# Nanobody design against a PPC domain-containing protein

Target, a PPC domain-containing protein: MGRVVYARIAPNEDLVLGVEKLCLAEGFRNAFVRGALGSLVDACLGTRSGAFLQIRGPAVEIVSIAGEVRAQPDGSLRASLTGVVADTEGSVYGGPFIAGANPVCMTFEVTLEEWLPAEKPQAA

Starting nanobody, numbered sequentially along the chain: EVQLVESGGGLVQAGESLRLSCAASGSISEFMYVGWYRQPPGKQREGVAAITSDDRTDYAESVKGRFAISKANAKNTVYLQMNSLRPEDTAVYYCKVIYNLRSYWGQGTQVTVSS

This is the structural model for those sequences.
Amino acid sequence: MGRVVYARIAPNEDLVLGVEKLCLAEGFRNAFVRGALGSLVDACLGTRSGAFLQIRGPAVEIVSIAGEVRAQPDGSLRASLTGVVADTEGSVYGGPFIAGANPVCMTFEVTLEEWLPAEKPQAA
Amino acid sequence: EVQLVESGGGLVQAGESLRLSCAASGSISEFMYVGWYRQPPGKQREGVAAITSDDRTDYAESVKGRFAISKANAKNTVYLQMNSLRPEDTAVYYCKVIYNLRSYWGQGTQVTVSS
């Protein structure tokens, strides 16, 4: 079983980029996002049509979030996060979080689990 | 406070190019996010291009391959290069930045693409 860490993303940091930085700092090359608590200044989610949906703050609540961080061939990490948010009017929106467009409002607390690939992964 | 001024809009024919500029009153190296959004006539505002503080770019499918976002930190300016313009690209274009727990929007610049 890989390591599980509980960590915090500070205000003025982006949700997506912040999760990548936490994984880098912990030495995770691959991780799952197991749970999170927090709010965003604004939110921006992708749509099925490929557009960006802007969800205005000031305090967009993260209702749920899931996803993973994977090492890339160049050594960088990329997070793919999806979830559900609620605006101040109580409307609910779901989709992938657009990197850089989801700034943490006060705190964002996350549980990350290191993903350990199976021994000798098979080529497709 | 951040002030944003868009420029570079205008009337062009389909197939032509325009470059939009968004000049900021602060250092753009401090922005975690800069995005270009557009509002077509009678429709809701939609995001079309974004660039993060670590230079990751993202585009709406309708503009991939035709639009390119970039920034010039020394000029505190973000650009949107719009190539192969189509009539459906007609909209008011806005830049948005995220800085210090707030989002800031420009006043917009009109782009009109005639057939």

All structures and binding effects described here were computed, and none was measured.

## 1. D54G/L101F/R102N/S103Y

With D54G/L101F/R102N/S103Y, predicted affinity decreased sharply from the starting design, which served as the reference. In the binder's CDR3, Leu101 had packed against target Pro11, Asn12, Val41 and Cys105, and Ser103 had hydrogen-bonded to target Asp42. Binder Asp54 and Arg102 had been peripheral. Two new aromatic rings may have crowded CDR3, but the mutant had no reliable pose to confirm this.

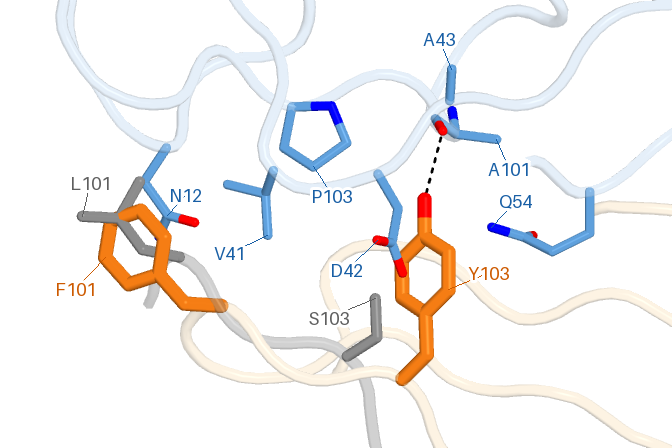
L101F and S103Y near target Asn12, Val41 and Asp42, with old side chains in gray, new ones in orange and target residues in blue. Throughout, dashed lines are the polar contacts of just the one model drawn; the text counts only contacts that most of the models share.

## 2. D54L

The single CDR2 replacement D54L gave a poorer predicted binder. Binder Asp54 had only grazed Leu17 on a target helix, and with leucine the complex could not be modelled confidently. So slight a contact did not explain the loss, although an exposed loop position may simply suit a polar residue better.

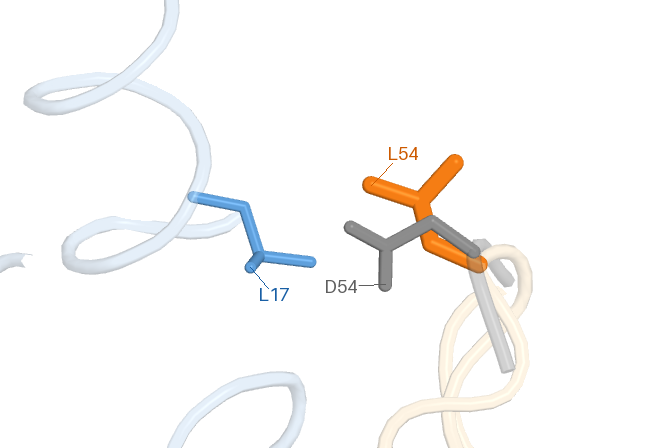
D54L beside target Leu17.

## 3. Y33F/T52G/R102P/S103E

The modelled interface deteriorated with Y33F/T52G/R102P/S103E. Binder Tyr33 in CDR1 had rested on target Gly100 and Ala101, and binder Thr52 in CDR2 on target Leu17. No dependable pose emerged. Glycine removed the threonine side chain, proline restricted the CDR3 backbone, and glutamate put a negative charge where serine had bonded to target Asp42. Any of these could have contributed.

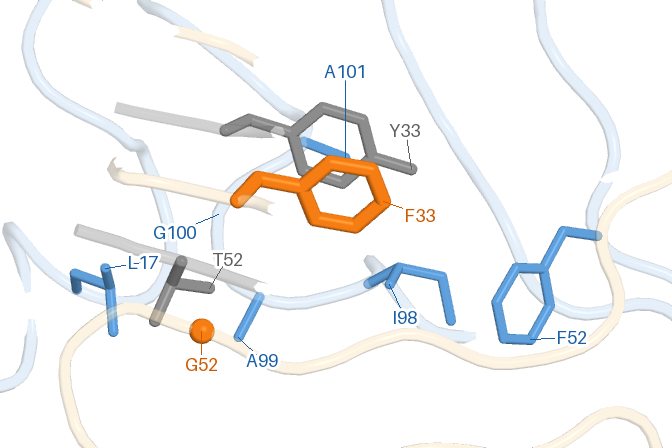
Y33F and T52G with target Leu17, Ala99, Gly100 and Ala101.

## 4. T52S/Y59H/I98Y/N100Y

T52S/Y59H/I98Y/N100Y left predicted affinity about level. Binder Tyr98 gained a hydrogen bond to target Asn12 and packed on Val41 and Pro103, whereas isoleucine had covered Ala101 and Pro103. Binder Tyr100 bonded to target Asn12 through the backbone, Ser52 touched target Leu17 more lightly than threonine had, and His59 remained marginal. Gains and losses may have cancelled, and the starting design stayed the reference.

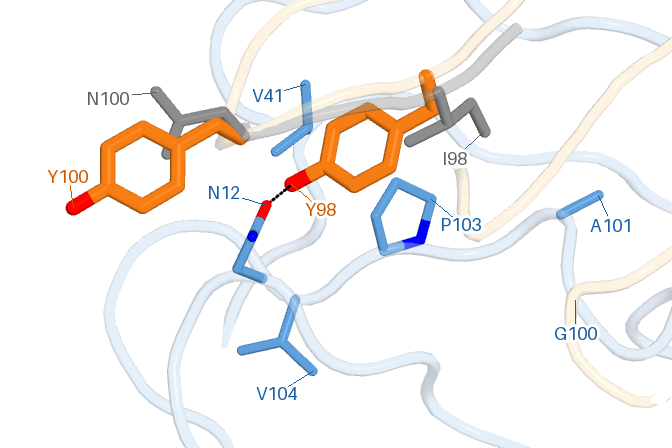
I98Y and N100Y with target Asn12, Val41 and Pro103.

## 5. M32L

M32L, in CDR1, was computed to be neutral and was not kept. Binder Met32 had reached target Asn12, Glu13, Asp14 and Pro103. The shorter leucine retained Asp14 and Pro103, while binder Asn100 gained a backbone hydrogen bond to target Asn12. Either hydrophobic side chain appeared adequate here.

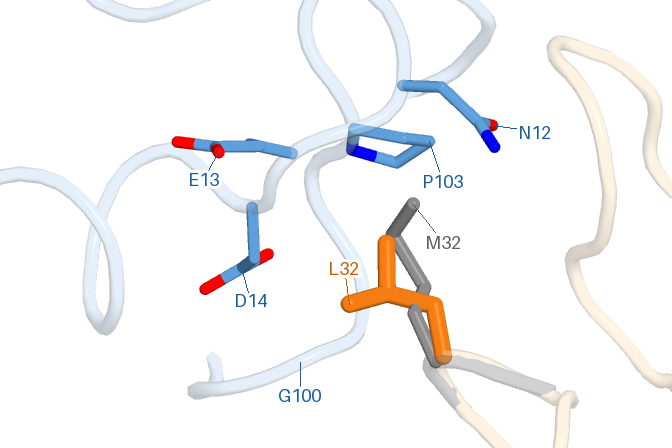
M32L with target Asn12, Glu13, Asp14 and Pro103.

## 6. D58T

D58T increased predicted affinity and became the reference. Both aspartate and threonine at this CDR2 position packed against Phe52 on a target strand. An uncharged side chain with a methyl group probably suited the aromatic ring better than a carboxylate, which is costly to shield from water. Binder Ala60 also gained packing on target Ala51. The gain came despite losing the salt bridge from binder Lys96 to target Asp42 and the contact of binder Leu101 with target Cys105.

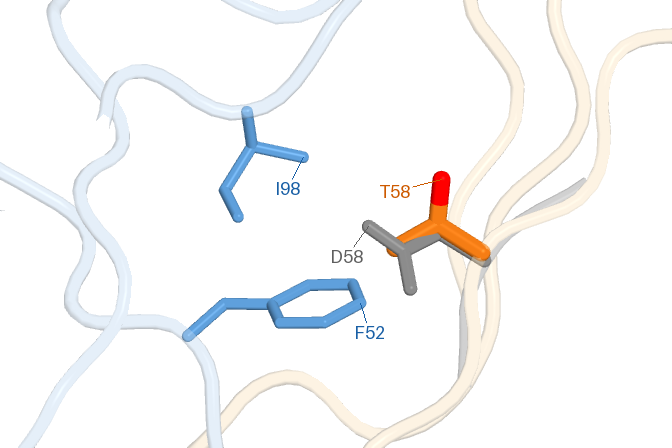
D58T with target Phe52 and Ile98.

## 7. L101G

The modelled interface improved greatly with L101G, which was carried forward. Binder Leu101 had packed on target Pro11, Asn12 and Val41 and made a backbone hydrogen bond to Asn12. Glycine only brushed target Asn12, Val41 and Pro103, so added contact could not account for the result. Removing the side chain may have relieved crowding or let CDR3 adopt a more comfortable backbone shape.

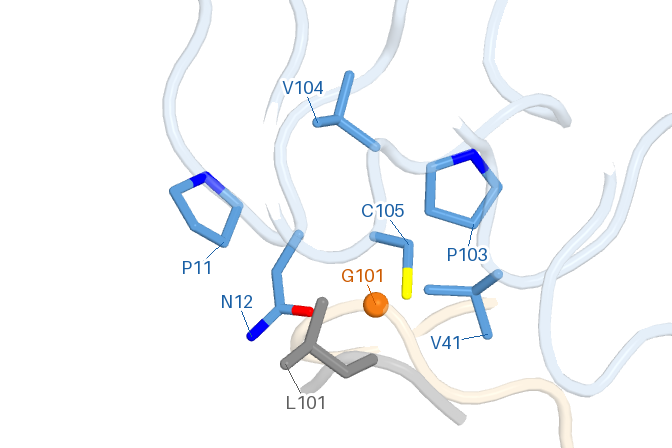
L101G with target Pro11, Asn12, Val41 and Pro103.

## 8. A50S/D54G/Y59L/I98L

A50S/D54G/Y59L/I98L was computed to be strongly unfavorable. Binder Ala50 had packed on target Phe52, which the more polar serine hardly reached. Binder Gly54 had no stable contact, Leu59 stayed marginal, and Leu98 preserved packing on target Ala101 and Pro103. Binder Ala60 also left target Ala51, and binder Asn100 lost its backbone bond to target Asn12. Looser packing along the target strand was a plausible cause, but no replacement was isolated.

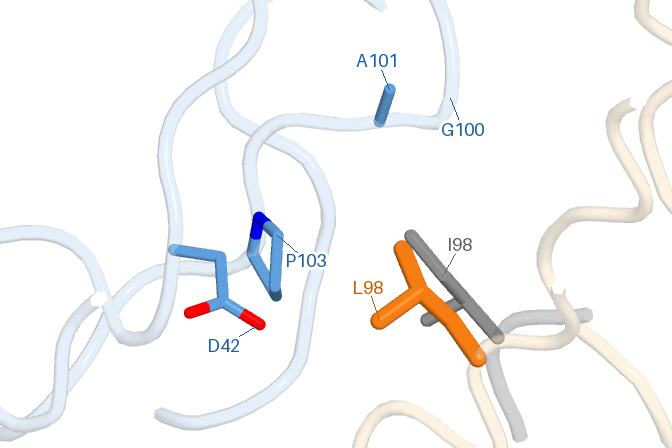
I98L with target Gly100, Ala101 and Pro103.

## 9. A50F/Y59F/K96P/G101A

Predicted affinity hardly moved with A50F/Y59F/K96P/G101A, so the reference stood. The pose shifted, and binder Phe50 extended alanine's contact with target Phe52 to Cys44, Ile98, Gly100 and Ala101. Binder Ala101 packed on target Cys105 and Met106, while Phe59 remained peripheral. However, binder Pro96 gave up lysine's hydrogen bond to target Gln54, and Tyr33 left target Gly100 and Ala101. The mutant appeared to trade one set of contacts for another.

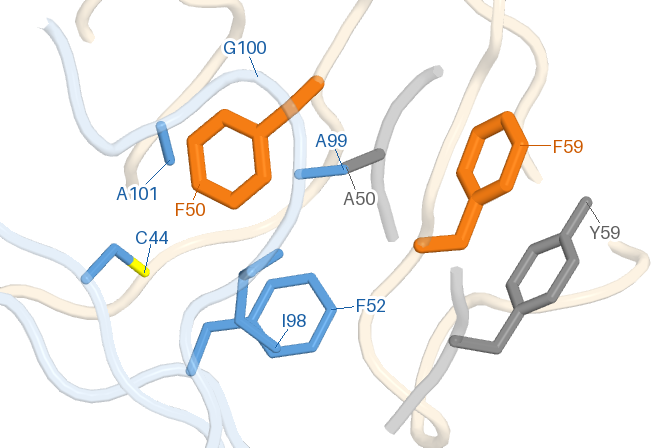
A50F and Y59F with target Cys44, Phe52 and Ile98.

## 10. M32K/R56Q/Y59I/G101I

M32K/R56Q/Y59I/G101I was a much poorer predicted binder. Binder Arg56 had formed a salt bridge with target Glu20 and packed on Arg78 and Ala99, but neutral glutamine held no contact. In a shifted pose, binder Lys32 and Ile101 lay against the target helix around Leu17. Binder Ile59 made a backbone hydrogen bond with target Phe52, while binder Gly47 lost its own. Losing the charge pair and enlarging binder position 101 may both have disturbed the fit.

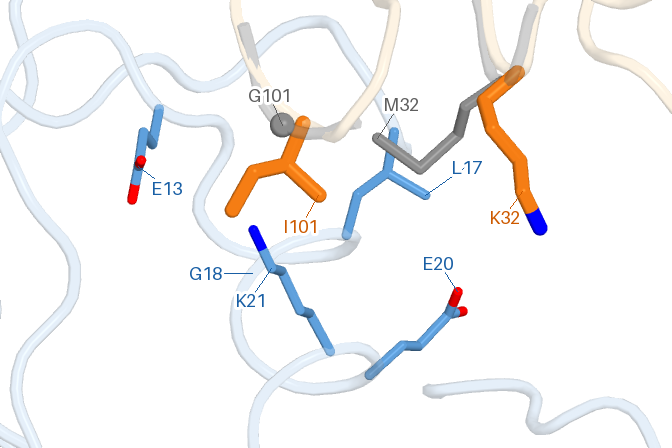
G101I and M32K near target Glu13, Leu17 and Lys21, with the old binder laid onto the new pose.

## 11. Y33F

On its own, Y33F made no appreciable difference to predicted affinity and was not adopted. Phenylalanine covered target Gly100 and Ala101 as tyrosine had, though binder Glu61 lost a backbone hydrogen bond with target Gly50. The ring seemed to provide the useful contact with these small residues, and the hydroxyl seemed dispensable.

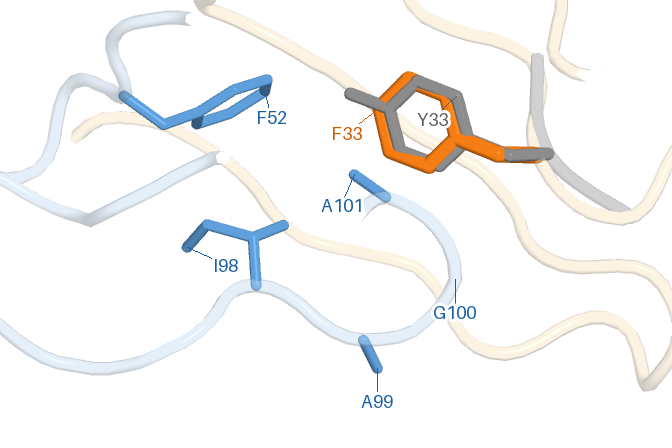
Y33F with target Ala99, Gly100 and Ala101.

## 12. T52Y

T52Y caused a steep decrease in predicted affinity. In the reference, binder Thr52 packed against Ala99 in a target loop, and the mutant could not be placed with confidence. The site probably lacked room for an aromatic ring, consistent with the smaller serine having been tolerated in mutant 4.

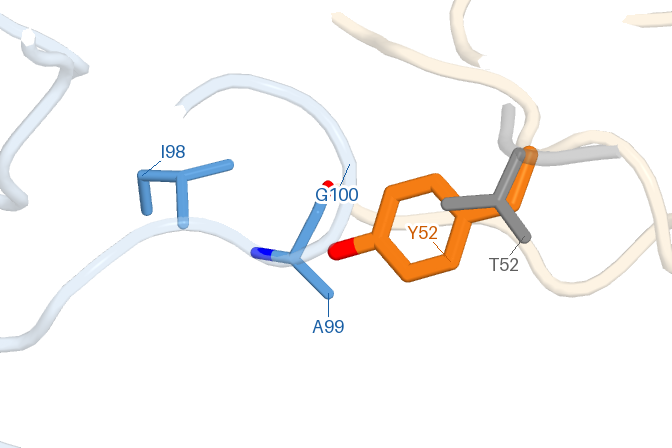
T52Y near target Ile98, Ala99 and Gly100, with the mutant laid onto the earlier design's pose.

## 13. Y33V/T52V/G101Y/S103K

With Y33V/T52V/G101Y/S103K, the modelled interface deteriorated severely. The replacements removed the binder's ring over target Gly100 and Ala101, the threonine hydroxyl near target Ala99, and the serine bonded to target Asp42. They also added bulk at binder position 101. Lysine could in principle pair with Asp42, but no trustworthy pose was available to assess that or to divide the loss among the replacements.

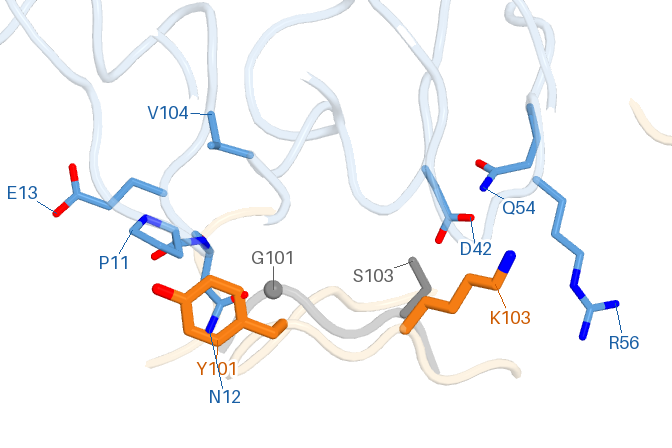
G101Y and S103K near target Asn12, Asp42 and Gln54, with the mutant laid onto the earlier design's pose.

## 14. N100R

N100R yielded a comparable predicted binder, leaving the reference unchanged. Asparagine and arginine at this CDR3 position both made a backbone hydrogen bond to target Asn12. The new positive charge found no partner, which suggested that side-chain identity mattered little here.

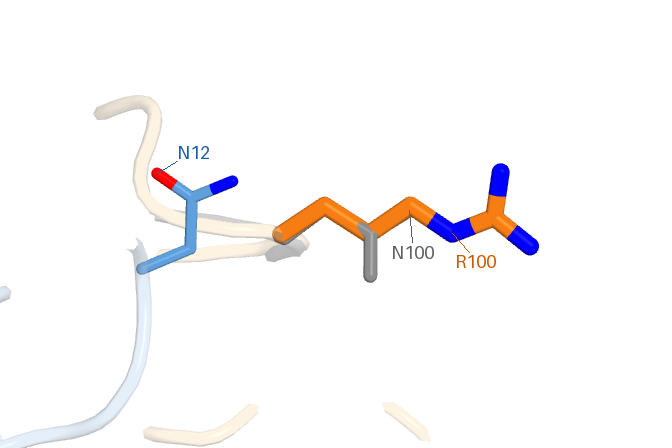
N100R beside target Asn12.

## 15. G101Y

G101Y alone was computed to be highly unfavorable. Where glycine had made only glancing contact, tyrosine packed on target Pro11, Asn12, Val41, Cys105 and Met106. It also made a backbone hydrogen bond to Asn12 and bonded to the main chain of Cys105 and Met106. These extra contacts did not explain the loss. As with leucine, accommodating a large side chain may have cost more than its contacts returned.

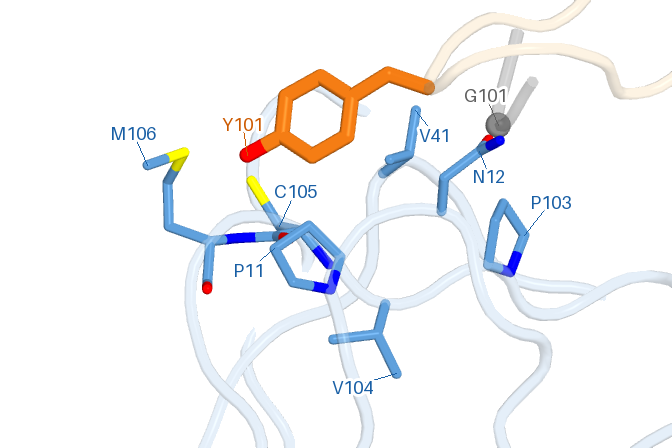
G101Y with target Asn12, Val41, Cys105 and Met106.

## 16. Y33F/S53I/I98V/N100R

The modelled interface improved with Y33F/S53I/I98V/N100R, and all four replacements entered the reference. Binder Phe33 stayed on target Gly100 and Ala101. Binder Ile53 lightly touched target Leu17, where serine had made no stable contact, and Met32 gained packing on the same leucine. Binder Val98 and Arg100 touched the target less than their predecessors, and the backbone bond of binder Glu61 moved from target Gly50 to Ser49.

Y33F and N100R had each been neutral alone. The benefit may therefore have come from hydrophobic contact near target Leu17, a less bulky CDR3, or the combination, but S53I and I98V were never tested separately.

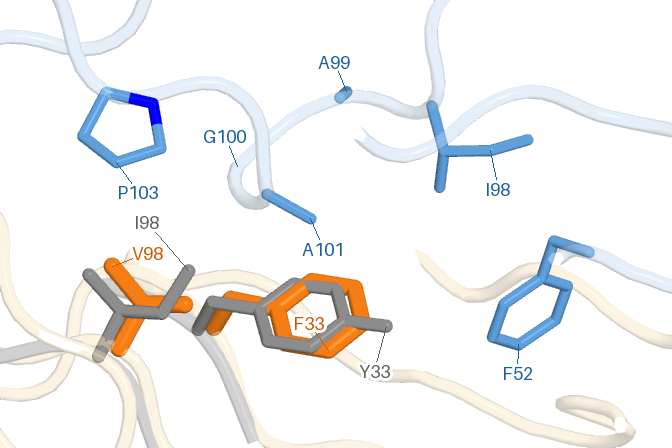
Y33F and I98V with target Gly100, Ala101 and Pro103.

## 17. G101Y

Introduced into the updated reference, G101Y decreased predicted affinity, though less than in mutant 15. Tyrosine packed on target Asn12 and Val41, which glycine had only skimmed. The same direction of effect in both backgrounds supported the inference that this part of CDR3 fitted best without a bulky side chain.

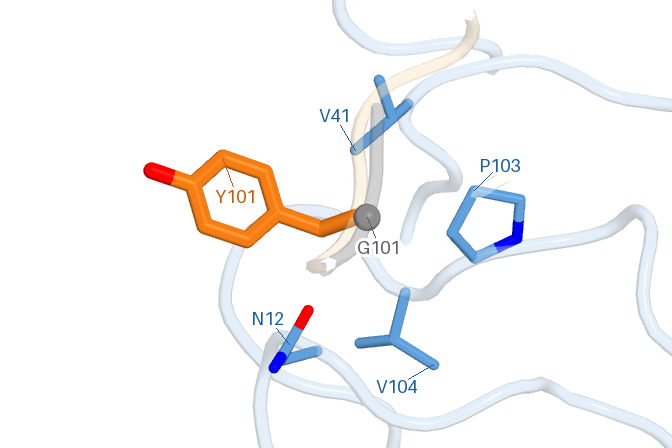
G101Y with target Asn12, Val41 and Pro103.

## 18. F33W

F33W produced a far poorer predicted binder. Tryptophan kept phenylalanine's packing on target Gly100 and Ala101, reached Phe52 and Ile98, and hydrogen-bonded to the backbone of Ala99. The contacts alone gave no reason for the drop. Since tyrosine and phenylalanine had been interchangeable, the larger double ring may have been too big to seat without strain.

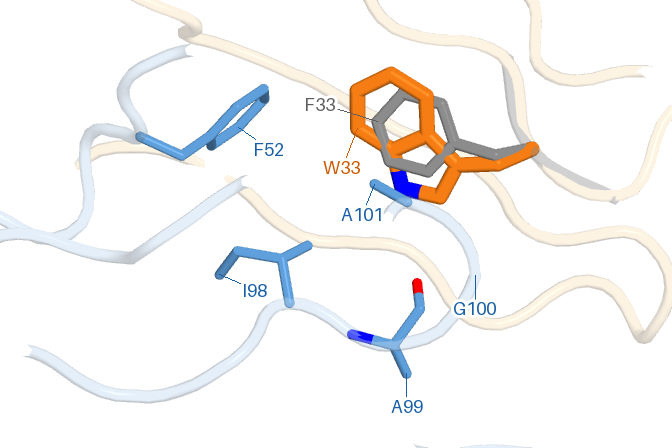
F33W with target Phe52, Ile98, Ala99, Gly100 and Ala101.

## 19. F33M/D54L/T58L/S103H

Predicted affinity decreased markedly with F33M/D54L/T58L/S103H, and the pose became uncertain. The replacements altered the binder's ring over target Gly100 and Ala101, its threonine against target Phe52, and its hydrogen bond to target Asp42. They also removed binder Asp54 from near the like-charged target Glu20, but any relief was insufficient. D54L had been unfavorable alone in the starting design and may have contributed again.

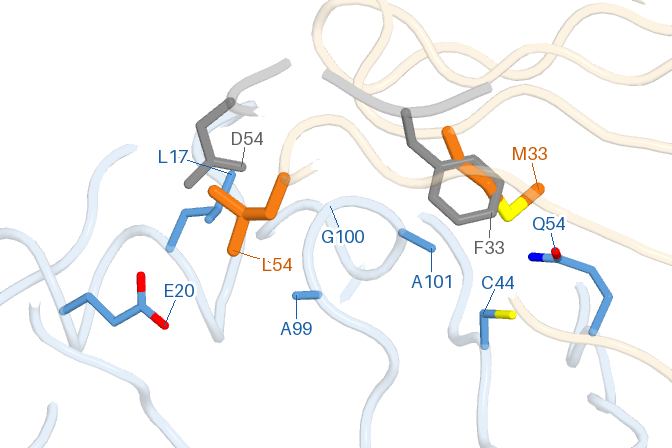
F33M and D54L with target Leu17, Glu20, Gly100 and Ala101.

## The resulting design and what the predictions favor

Mutant 16 was the best design overall, combining Y33F/S53I/D58T/I98V/N100R/L101G. It was a far better predicted binder than the start, and its interface was modelled with confidence.

Final nanobody: EVQLVESGGGLVQAGESLRLSCAASGSISEFMFVGWYRQPPGKQREGVAAITIDDRTTYAESVKGRFAISKANAKNTVYLQMNSLRPEDTAVYYCKVVYRGRSYWGQGTQVTVSS

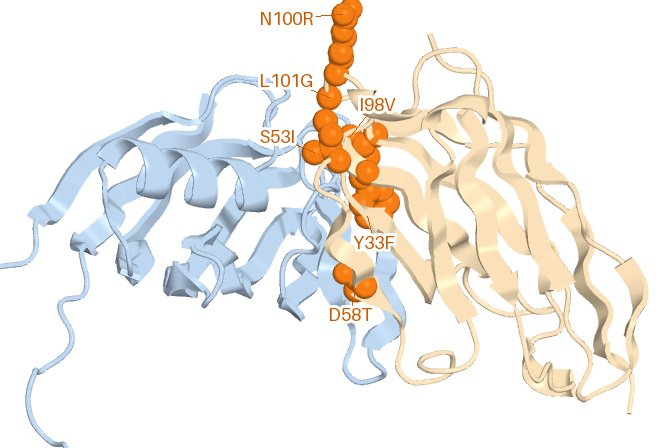
The whole final complex, with the target in pale blue, the binder in pale orange and side chains that differ from the start as orange spheres.

The predictions favored a close fit along the target segment from Ser49 to Gln54. Binder Tyr37, Ala50 and Thr58 packed around target Phe52, and the uncharged threonine was preferred to aspartate. Framework residues supplied much of the rest: binder Gly47 and Glu61 made backbone hydrogen bonds, Glu46 and Ala60 met target Ala51, and Trp105 met target Gln54.

Over the target loop from Ala99 to Ala101, the predictions favored a single aromatic ring at binder position 33 and a small residue such as threonine at 52. A hydrophobic side chain at binder position 32 suited the neighboring surface around target Asp14 and Leu17. The main polar side-chain contacts were binder Arg56 with target Glu20 and binder Ser103 with target Asp42. Both seemed worth keeping, although neither was replaced alone.

In CDR3, the clearest computed preference was for glycine at position 101, while position 100 was permissive. The replacements to avoid on this evidence were tryptophan at binder position 33, tyrosine at 52, leucine at 54, and leucine or tyrosine at 101. At positions 33 and 101, bulkier side chains made more contacts with this target yet lowered predicted affinity.